Engineer: The binder covers a surface of helix, strand and loop, where leucines lie beside arginines and a histidine. The target is a BON domain-containing protein from Chloroflexota, possibly just one domain of it.

Target sequence: MNASPLSAAYRIRVQGHLGASTAARFPGMAICFIANGQTDLTGTLADQAALHGVLRTIRDCGLELLSVNRLEPNEAQEGA

Starting nanobody: EVQLVESGGGLVQAGGSLRLSCVASGIIPARSILAWYRQPPGNERDWVATILVRVTILADSVKGRFTVSRDNAKNTLYLQMNSLEPEDTATYYCWDDDRDIWGQGTLVTVSS

Predicted structure:
Amino acid sequence: MNASPLSAAYRIRVQGHLGASTAARFPGMAICFIANGQTDLTGTLADQAALHGVLRTIRDCGLELLSVNRLEPNEAQEGA
Amino acid sequence: EVQLVESGGGLVQAGGSLRLSCVASGIIPARSILAWYRQPPGNERDWVATILVRVTILADSVKGRFTVSRDNAKNTLYLQMNSLEPEDTATYYCWDDDRDIWGQGTLVTVSS
Repeated sequence: MNASPLSAAYRIRVQGHLGASTAARFPGMAICFIANGQTDLTGTLADQAALHGVLRTIRDCGLELLSVNRLEPNEAQEGA
Repeated sequence: EVQLVESGGGLVQAGGSLRLSCVASGIIPARSILAWYRQPPGNERDWVATILVRVTILADSVKGRFTVSRDNAKNTLYLQMNSLEPEDTATYYCWDDDRDIWGQGTLVTVSS
């Protein structure tokens, strides 16, 4: 029951569309535009420092963070 | 200059609960990234939880047992710890990412 990978996959949702220069600030993350003008950033982050770096970039770009979901290797049911 | 002060630590039996507070001496912007870390005796500092605005993220080891929250009016970050285990014994620190400042820590000891 206690699965804890060396890194973790995340789905990070923000409000708004990302222009090309803003999208380039998130190397290694897939960027997907979704309903209601929101954007999902998905990818595997090596450790907590990497996660905080993404959060810092989101804040510094003026994006509104909506959710962060850590995806377990066998868990894909949470959307928010 | 802003300082962070943790409180609420102490000795607790396994299965018990504690609520830690981290009070800032000055205003912490609402969009600051704030976090809790812990350092078990003789070990490295481990990440516990993070909050940005109203979005929270918890380490797997504490998910379902700990909750992080903040009260911007009081410049206070909270960590509610339930179902404590001896492995949770550590000095708990709060951290402000924007200023890269740490509190002095509050010791939590969980006895079996």

Analyst: Every structure and binding effect here is inferred by computation, not observed. Numbering runs sequentially along each chain, without an antibody scheme, and mutations are always in the binder.

Engineer: The first round puts threonine in place of Ile33 in CDR1. Is predicted affinity enhanced?

Analyst: No, greatly diminished. Ile33 rests against the target's Leu55 and Arg56, and the variant has no reliable pose. Threonine is probably too small and polar to cover that leucine.

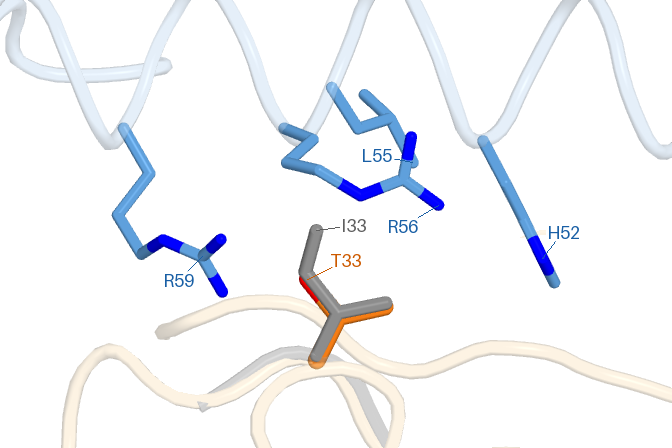
Threonine in place of Ile33 near target Leu55 and Arg56, overlaid on the earlier pose, with old side chains gray, new orange and target residues blue. Throughout, dashed lines are the polar contacts of just the one model drawn; the text counts only contacts that most of the models share.

Engineer: With valine in place of Ile33 and arginine in place of CDR3's Asp97, is affinity gained or lost?

Analyst: Much is predicted lost, and no convincing pose emerges. Valine shortens a packing side chain, while arginine turns Asp97's salt bridge with target Arg56 into likely repulsion. Either could be responsible.

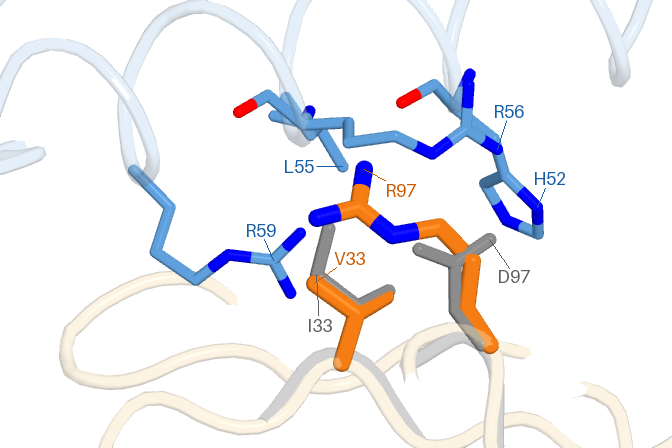
Valine 33 and arginine 97 on the earlier pose, near target Leu55 and Arg56.

Engineer: Could lysine in place of CDR2's Ile57, with valine in place of Asp97, cost some grip?

Analyst: Yes, the predicted grip loosens sharply, leaving the placement uncertain. Lysine brings charge where Ile57 meets the target's hydrophobic Leu51 and Val68, and valine cannot form the salt bridge.

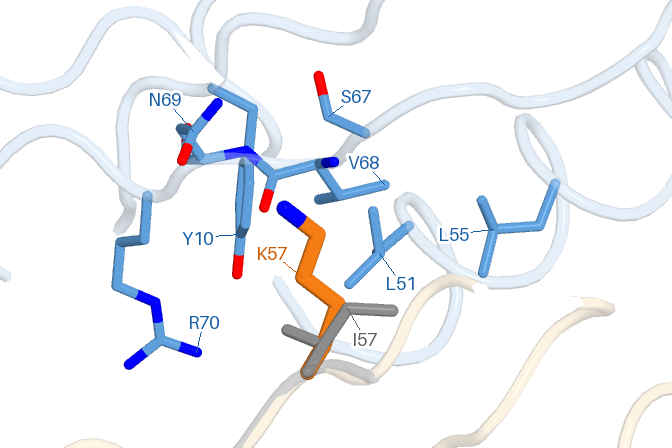
Lysine 57 on the earlier pose, near target Leu51 and Val68.

Engineer: Does glycine in place of Thr56, with asparagine in place of Arg99, improve or worsen binding?

Analyst: It improves predicted binding, so both carry forward in the best design so far. Neither position, in CDR2 and CDR3 respectively, touches the target steadily before or after. Binder Arg31 gains contact with target Gly62, but the cause of the improvement is unclear.

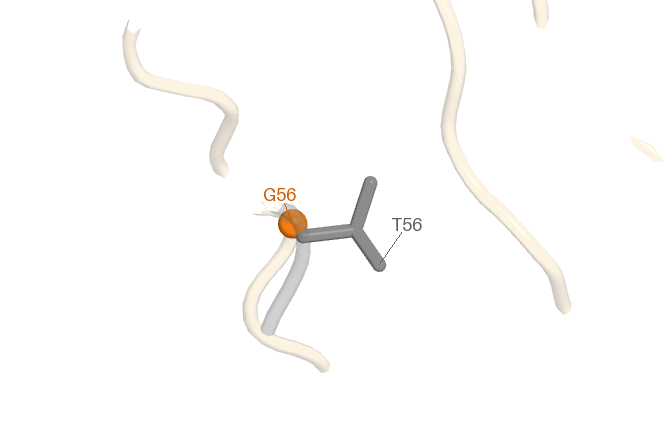
Glycine in place of Thr56, with no target residue near enough to draw.

Engineer: Is binding preserved with methionine in place of Ile33, tyrosine in place of Leu58 and tyrosine in place of Trp95?

Analyst: Preserved and improved, the predictions say, and all three stay. Long, flexible Met33 keeps target Leu55 and Arg56 and also reaches His52. Neither tyrosine makes steady contact, though Trp95 grazed the target. Binder Trp47 gains a hydrogen bond to target His52, and binder Leu52 meets target Arg59 as Arg31 loosens from it. No single mutation can take the credit.

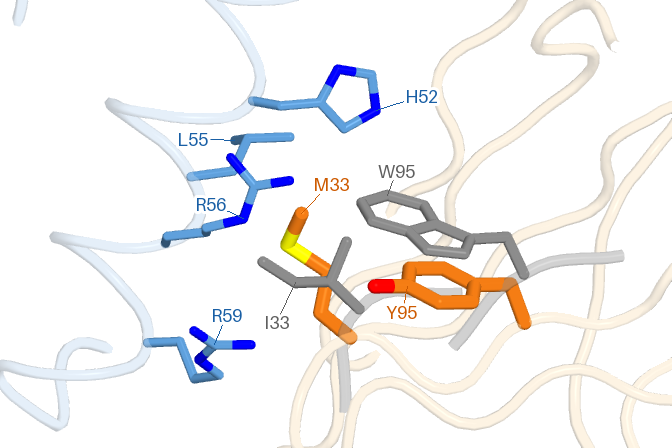
Methionine 33 and tyrosine 95 near target His52, Leu55 and Arg56.

Engineer: Is a variant with lysine in place of Arg31, lysine in place of Leu52 and leucine in place of Val55 predicted to bind better?

Analyst: No, predicted far worse, without a dependable pose. Arg31 is peripheral, but CDR2's Leu52 covers target Leu55, Arg59 and Leu65, an unlikely home for positive charge. Binder Val55 lies along target Leu65 to Val68, where leucine may fit differently.

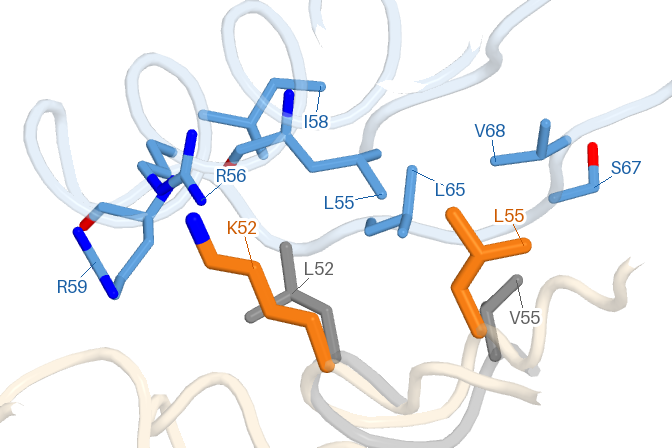
Lysine 52 and leucine 55 on the earlier pose, near target Leu55, Arg59 and Leu65.

Engineer: Do tyrosine in place of Arg31 and asparagine in place of Val55 enhance affinity?

Analyst: No, predicted affinity is much diminished, and the pose is unresolved. Arg31 only brushes target Arg59 and Gly62, so I suspect polar asparagine against the strand, though it isn't tested alone.

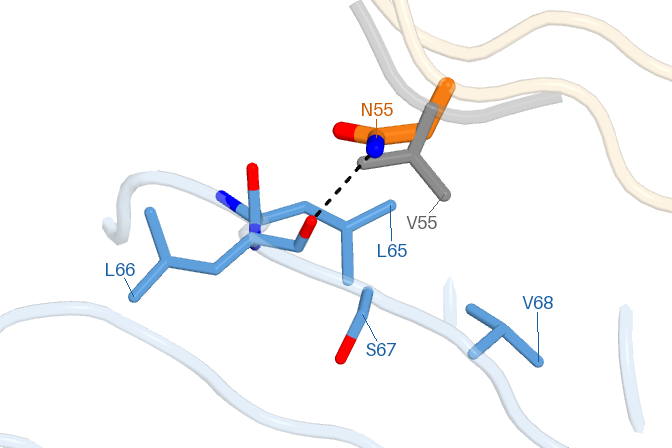
Asparagine 55 beside target Leu65, Leu66, Ser67 and Val68.

Engineer: Take serine in place of Arg31, methionine in place of Leu52 and glutamate in place of CDR3's Asp98. Gain or loss?

Analyst: A large predicted loss. Ser31 remains marginal and Met52 adds target Ile58, but Glu98 loses the salt bridge to target Arg59, and binder Trp47 loses its hydrogen bond. Keeping the charge may not suffice when the length changes.

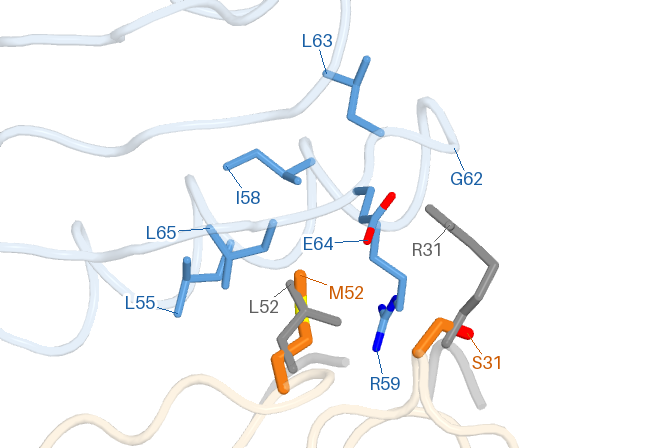
Serine 31 and methionine 52 near target Ile58, Arg59 and Leu65.

Engineer: Could isoleucine in place of Asp98 alone cost some grip?

Analyst: Yes, the modelled grip loosens. Isoleucine still leans on target Arg59 but cannot pair with its charge. A new hydrogen bond from binder Arg31 to that residue's backbone apparently doesn't compensate.

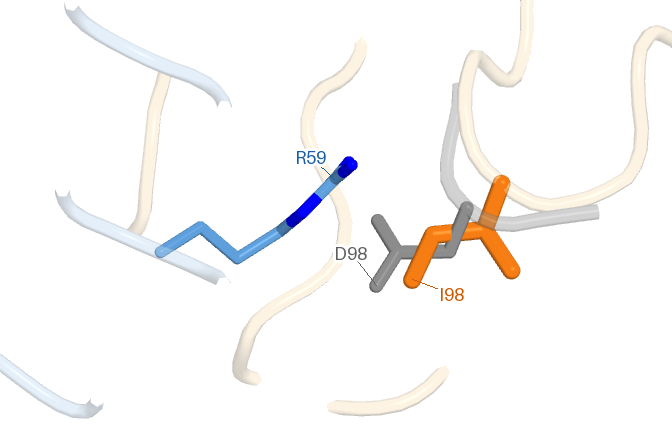
Isoleucine 98 beside target Arg59.

Engineer: Does glycine in place of Ile57 improve or worsen binding?

Analyst: It greatly worsens predicted binding, and no trustworthy pose remains. Ile57 now nestles among target Leu51, Leu55 and Val68. Removing its side chain presumably leaves that hydrophobic patch unfilled.

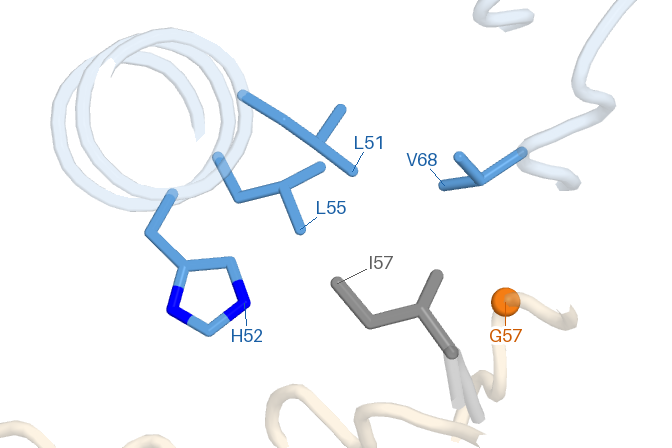
Glycine 57 near target Leu51, Leu55 and Val68.

Engineer: Is binding preserved with phenylalanine in place of Val55?

Analyst: No, it's predicted to fall steeply. Phenylalanine touches the same target stretch, Leu65 to Val68, so the contacts don't explain it. The ring may be too bulky to sit comfortably.

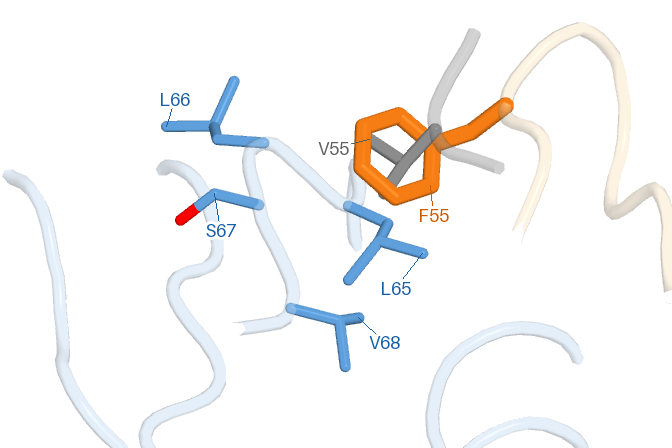
Phenylalanine 55 along target Leu65 to Val68.

Engineer: Is serine in place of Val55 predicted to make the better binder?

Analyst: No, predicted far worse. Serine hydrogen-bonds to the backbone of target Leu65 but lets go of Leu66, Ser67 and Val68. Binder Ile57 also loses target Leu51, and Asp97 its salt bridge to target Arg59. The polar bond seems a poor trade for packing.

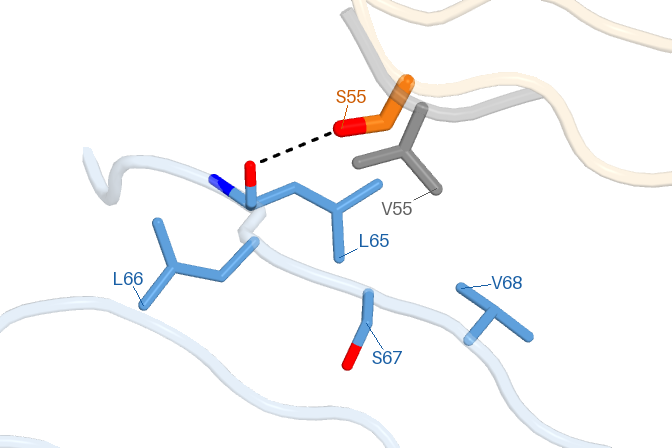
Serine 55 near target Leu65 to Val68.

Engineer: Is affinity enhanced by serine in place of Thr50, aspartate in place of Ile57 and glutamine in place of Asp98?

Analyst: No, it's expected to drop heavily, with no credible pose. CDR2's Thr50 packs and hydrogen-bonds with target His52, and serine lacks its methyl. Aspartate brings charge to the hydrophobic patch, while glutamine removes the charge facing target Arg59. Their effects can't be separated.

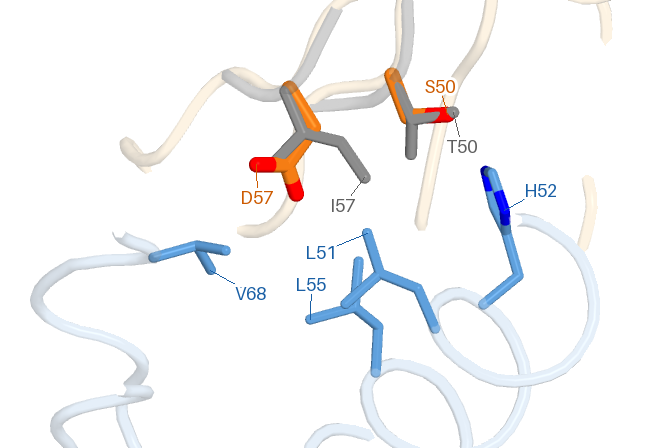
Serine 50 and aspartate 57 on the earlier pose, near target Leu51, His52 and Val68.

Engineer: Do lysine in place of Arg31 and glutamate in place of Ile57 gain or lose affinity?

Analyst: They lose a great deal of predicted affinity, and the placement is again doubtful. Lysine is a mild change at the rim, so burying glutamate against target Leu51, Leu55 and Val68 is the likelier problem.

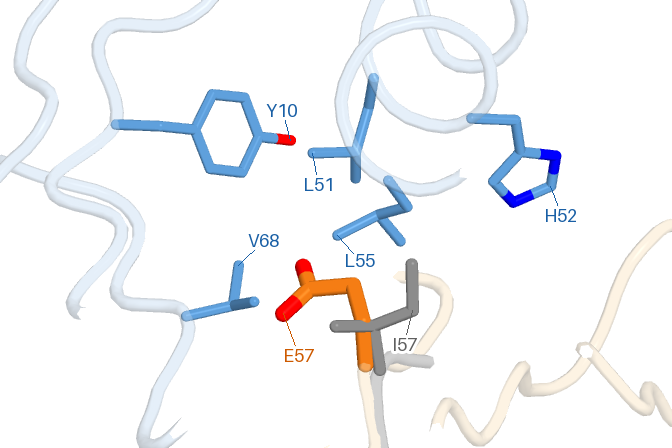
Glutamate 57 near target Leu51, Leu55 and Val68.

Engineer: Could glycine in place of Val53 cost some grip?

Analyst: No, the predicted grip tightens, and glycine joins the best design so far. Val53 only skims target Leu65, and glycine makes no steady contact. Added flexibility might help CDR2 settle, but the contacts offer no explanation.

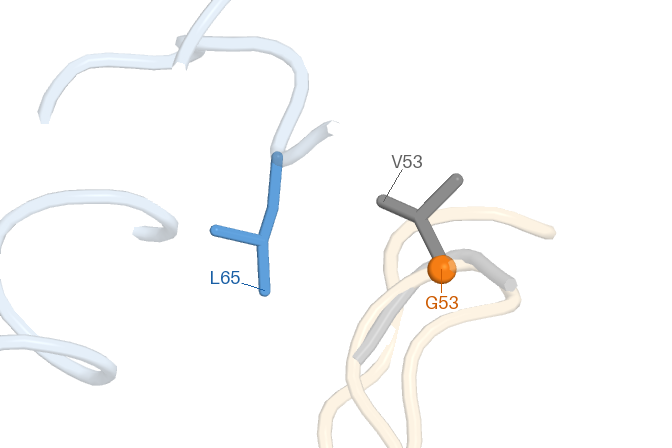
Glycine 53 near target Leu65.

Engineer: Does valine in place of Asp98 improve or worsen binding?

Analyst: It worsens computed binding greatly. Like isoleucine, valine touches target Arg59 without the salt bridge, again suggesting that the charge matters. Binder Val55 also slips off target Val68.

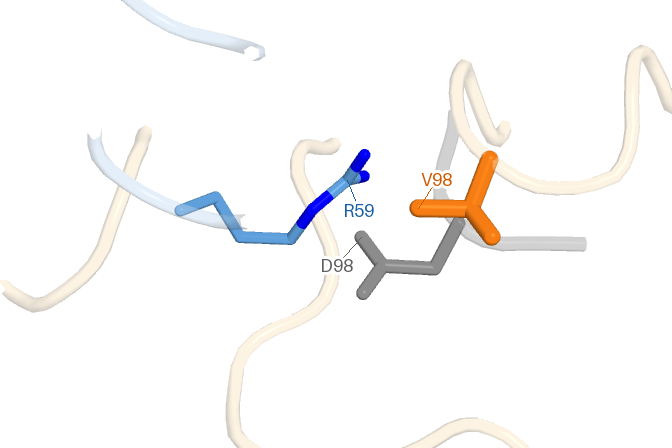
Valine 98 beside target Arg59.

Engineer: Is binding preserved with tyrosine in place of Leu52, threonine in place of Val55 and leucine in place of Ile57?

Analyst: No, it's predicted to be much reduced. Tyr52 hydrogen-bonds to target Leu63's backbone but abandons target Leu55. Thr55 retains only target Leu65, and Leu57 loses target Leu51. Hydrophobic coverage thins at all three positions, which plausibly outweighs the new bond.

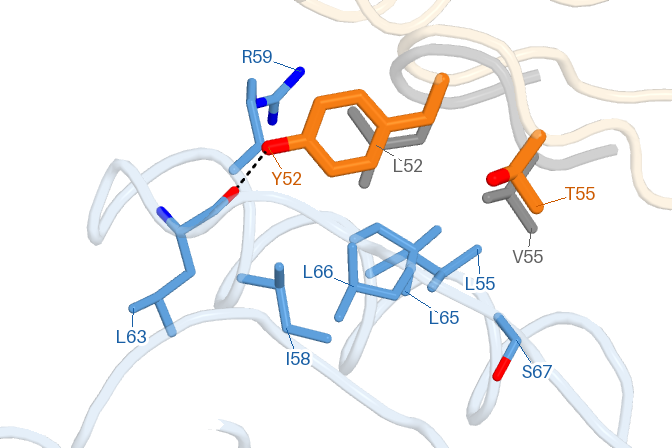
Tyrosine 52 and threonine 55 near target Arg59, Leu63 and Leu65.

Engineer: Are glycine in place of Arg31, isoleucine in place of Val55 and leucine in place of Asp98 predicted to bind better?

Analyst: No, predicted worse. Gly31 has little contact, and Ile55 keeps valine's partners. Leu98 hardly reaches target Arg59, so the missing salt bridge is a reasonable suspect, though not an isolated one.

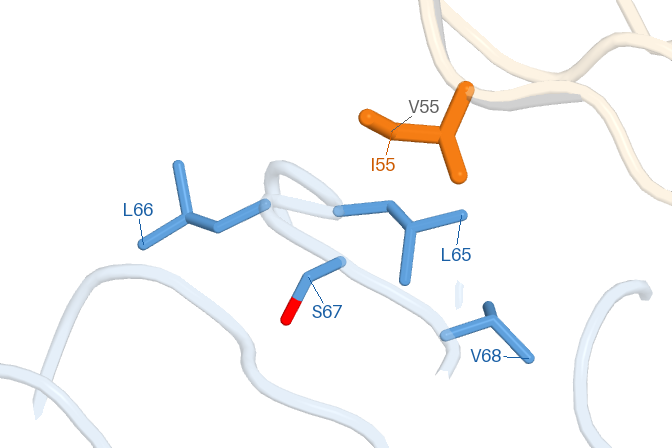
Isoleucine 55 along target Leu65 to Val68.

Engineer: Do leucine in place of Val55 and glutamine in place of Asp97 enhance affinity?

Analyst: No, predicted affinity is greatly diminished, and the binder adopts a different pose. Its Leu55 leaves the strand for target Ala76. Gln97 exchanges salt bridges with target Arg56 and Arg59 for backbone hydrogen bonds to target Met29 and Ile31. Altering both anchors may undermine the original placement.

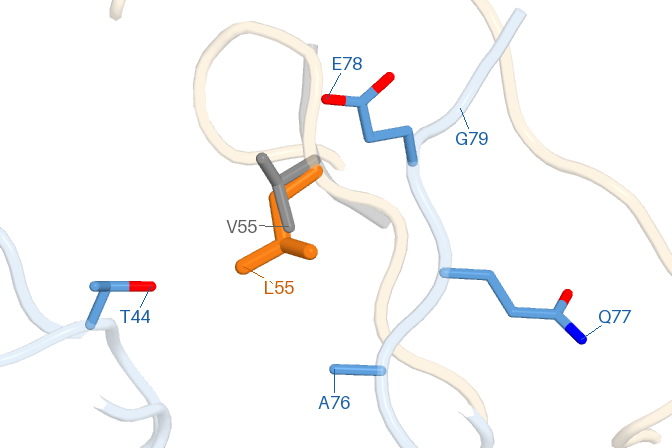
Leucine 55 near target Ala76, with the old binder overlaid on the new pose.

Engineer: Which design is best overall?

Analyst: The one from the Val53 round, carrying Met33, Gly53, Gly56, Tyr58, Tyr95 and Asn99. It is predicted to bind far better than the start, with a confidently modelled interface.

Final sequence: EVQLVESGGGLVQAGGSLRLSCVASGIIPARSMLAWYRQPPGNERDWVATILGRVGIYADSVKGRFTVSRDNAKNTLYLQMNSLEPEDTATYYCYDDDNDIWGQGTLVTVSS

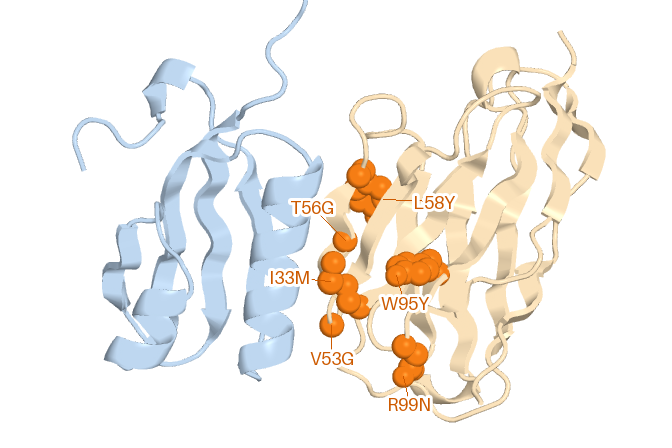
The final complex, target pale blue and binder pale orange, with changed side chains as orange spheres.

Engineer: What does this target want from a binder?

Analyst: The predictions favor hydrophobic packing flanked by acidic residues. Binder Leu52 and Ile57 cover the target's leucine-rich patch, compact Val55 fits its strand, and Met33 spans target His52, Leu55 and Arg56. Binder Trp47 and Thr50 hydrogen-bond to that histidine. Binder Asp97 pairs with target Arg56 and Arg59, Asp98 with Arg59, and framework Asp60 with Arg70, although Trp47 and Asp60 are never varied.

The predicted gains leave those CDR2 anchors and aspartates intact, mostly changing positions with little contact. The predictions argue against shortening binder position 33, putting charge at 52 or 57, emptying 57, making 55 polar or bulky, and giving up the aspartates at 97 and 98.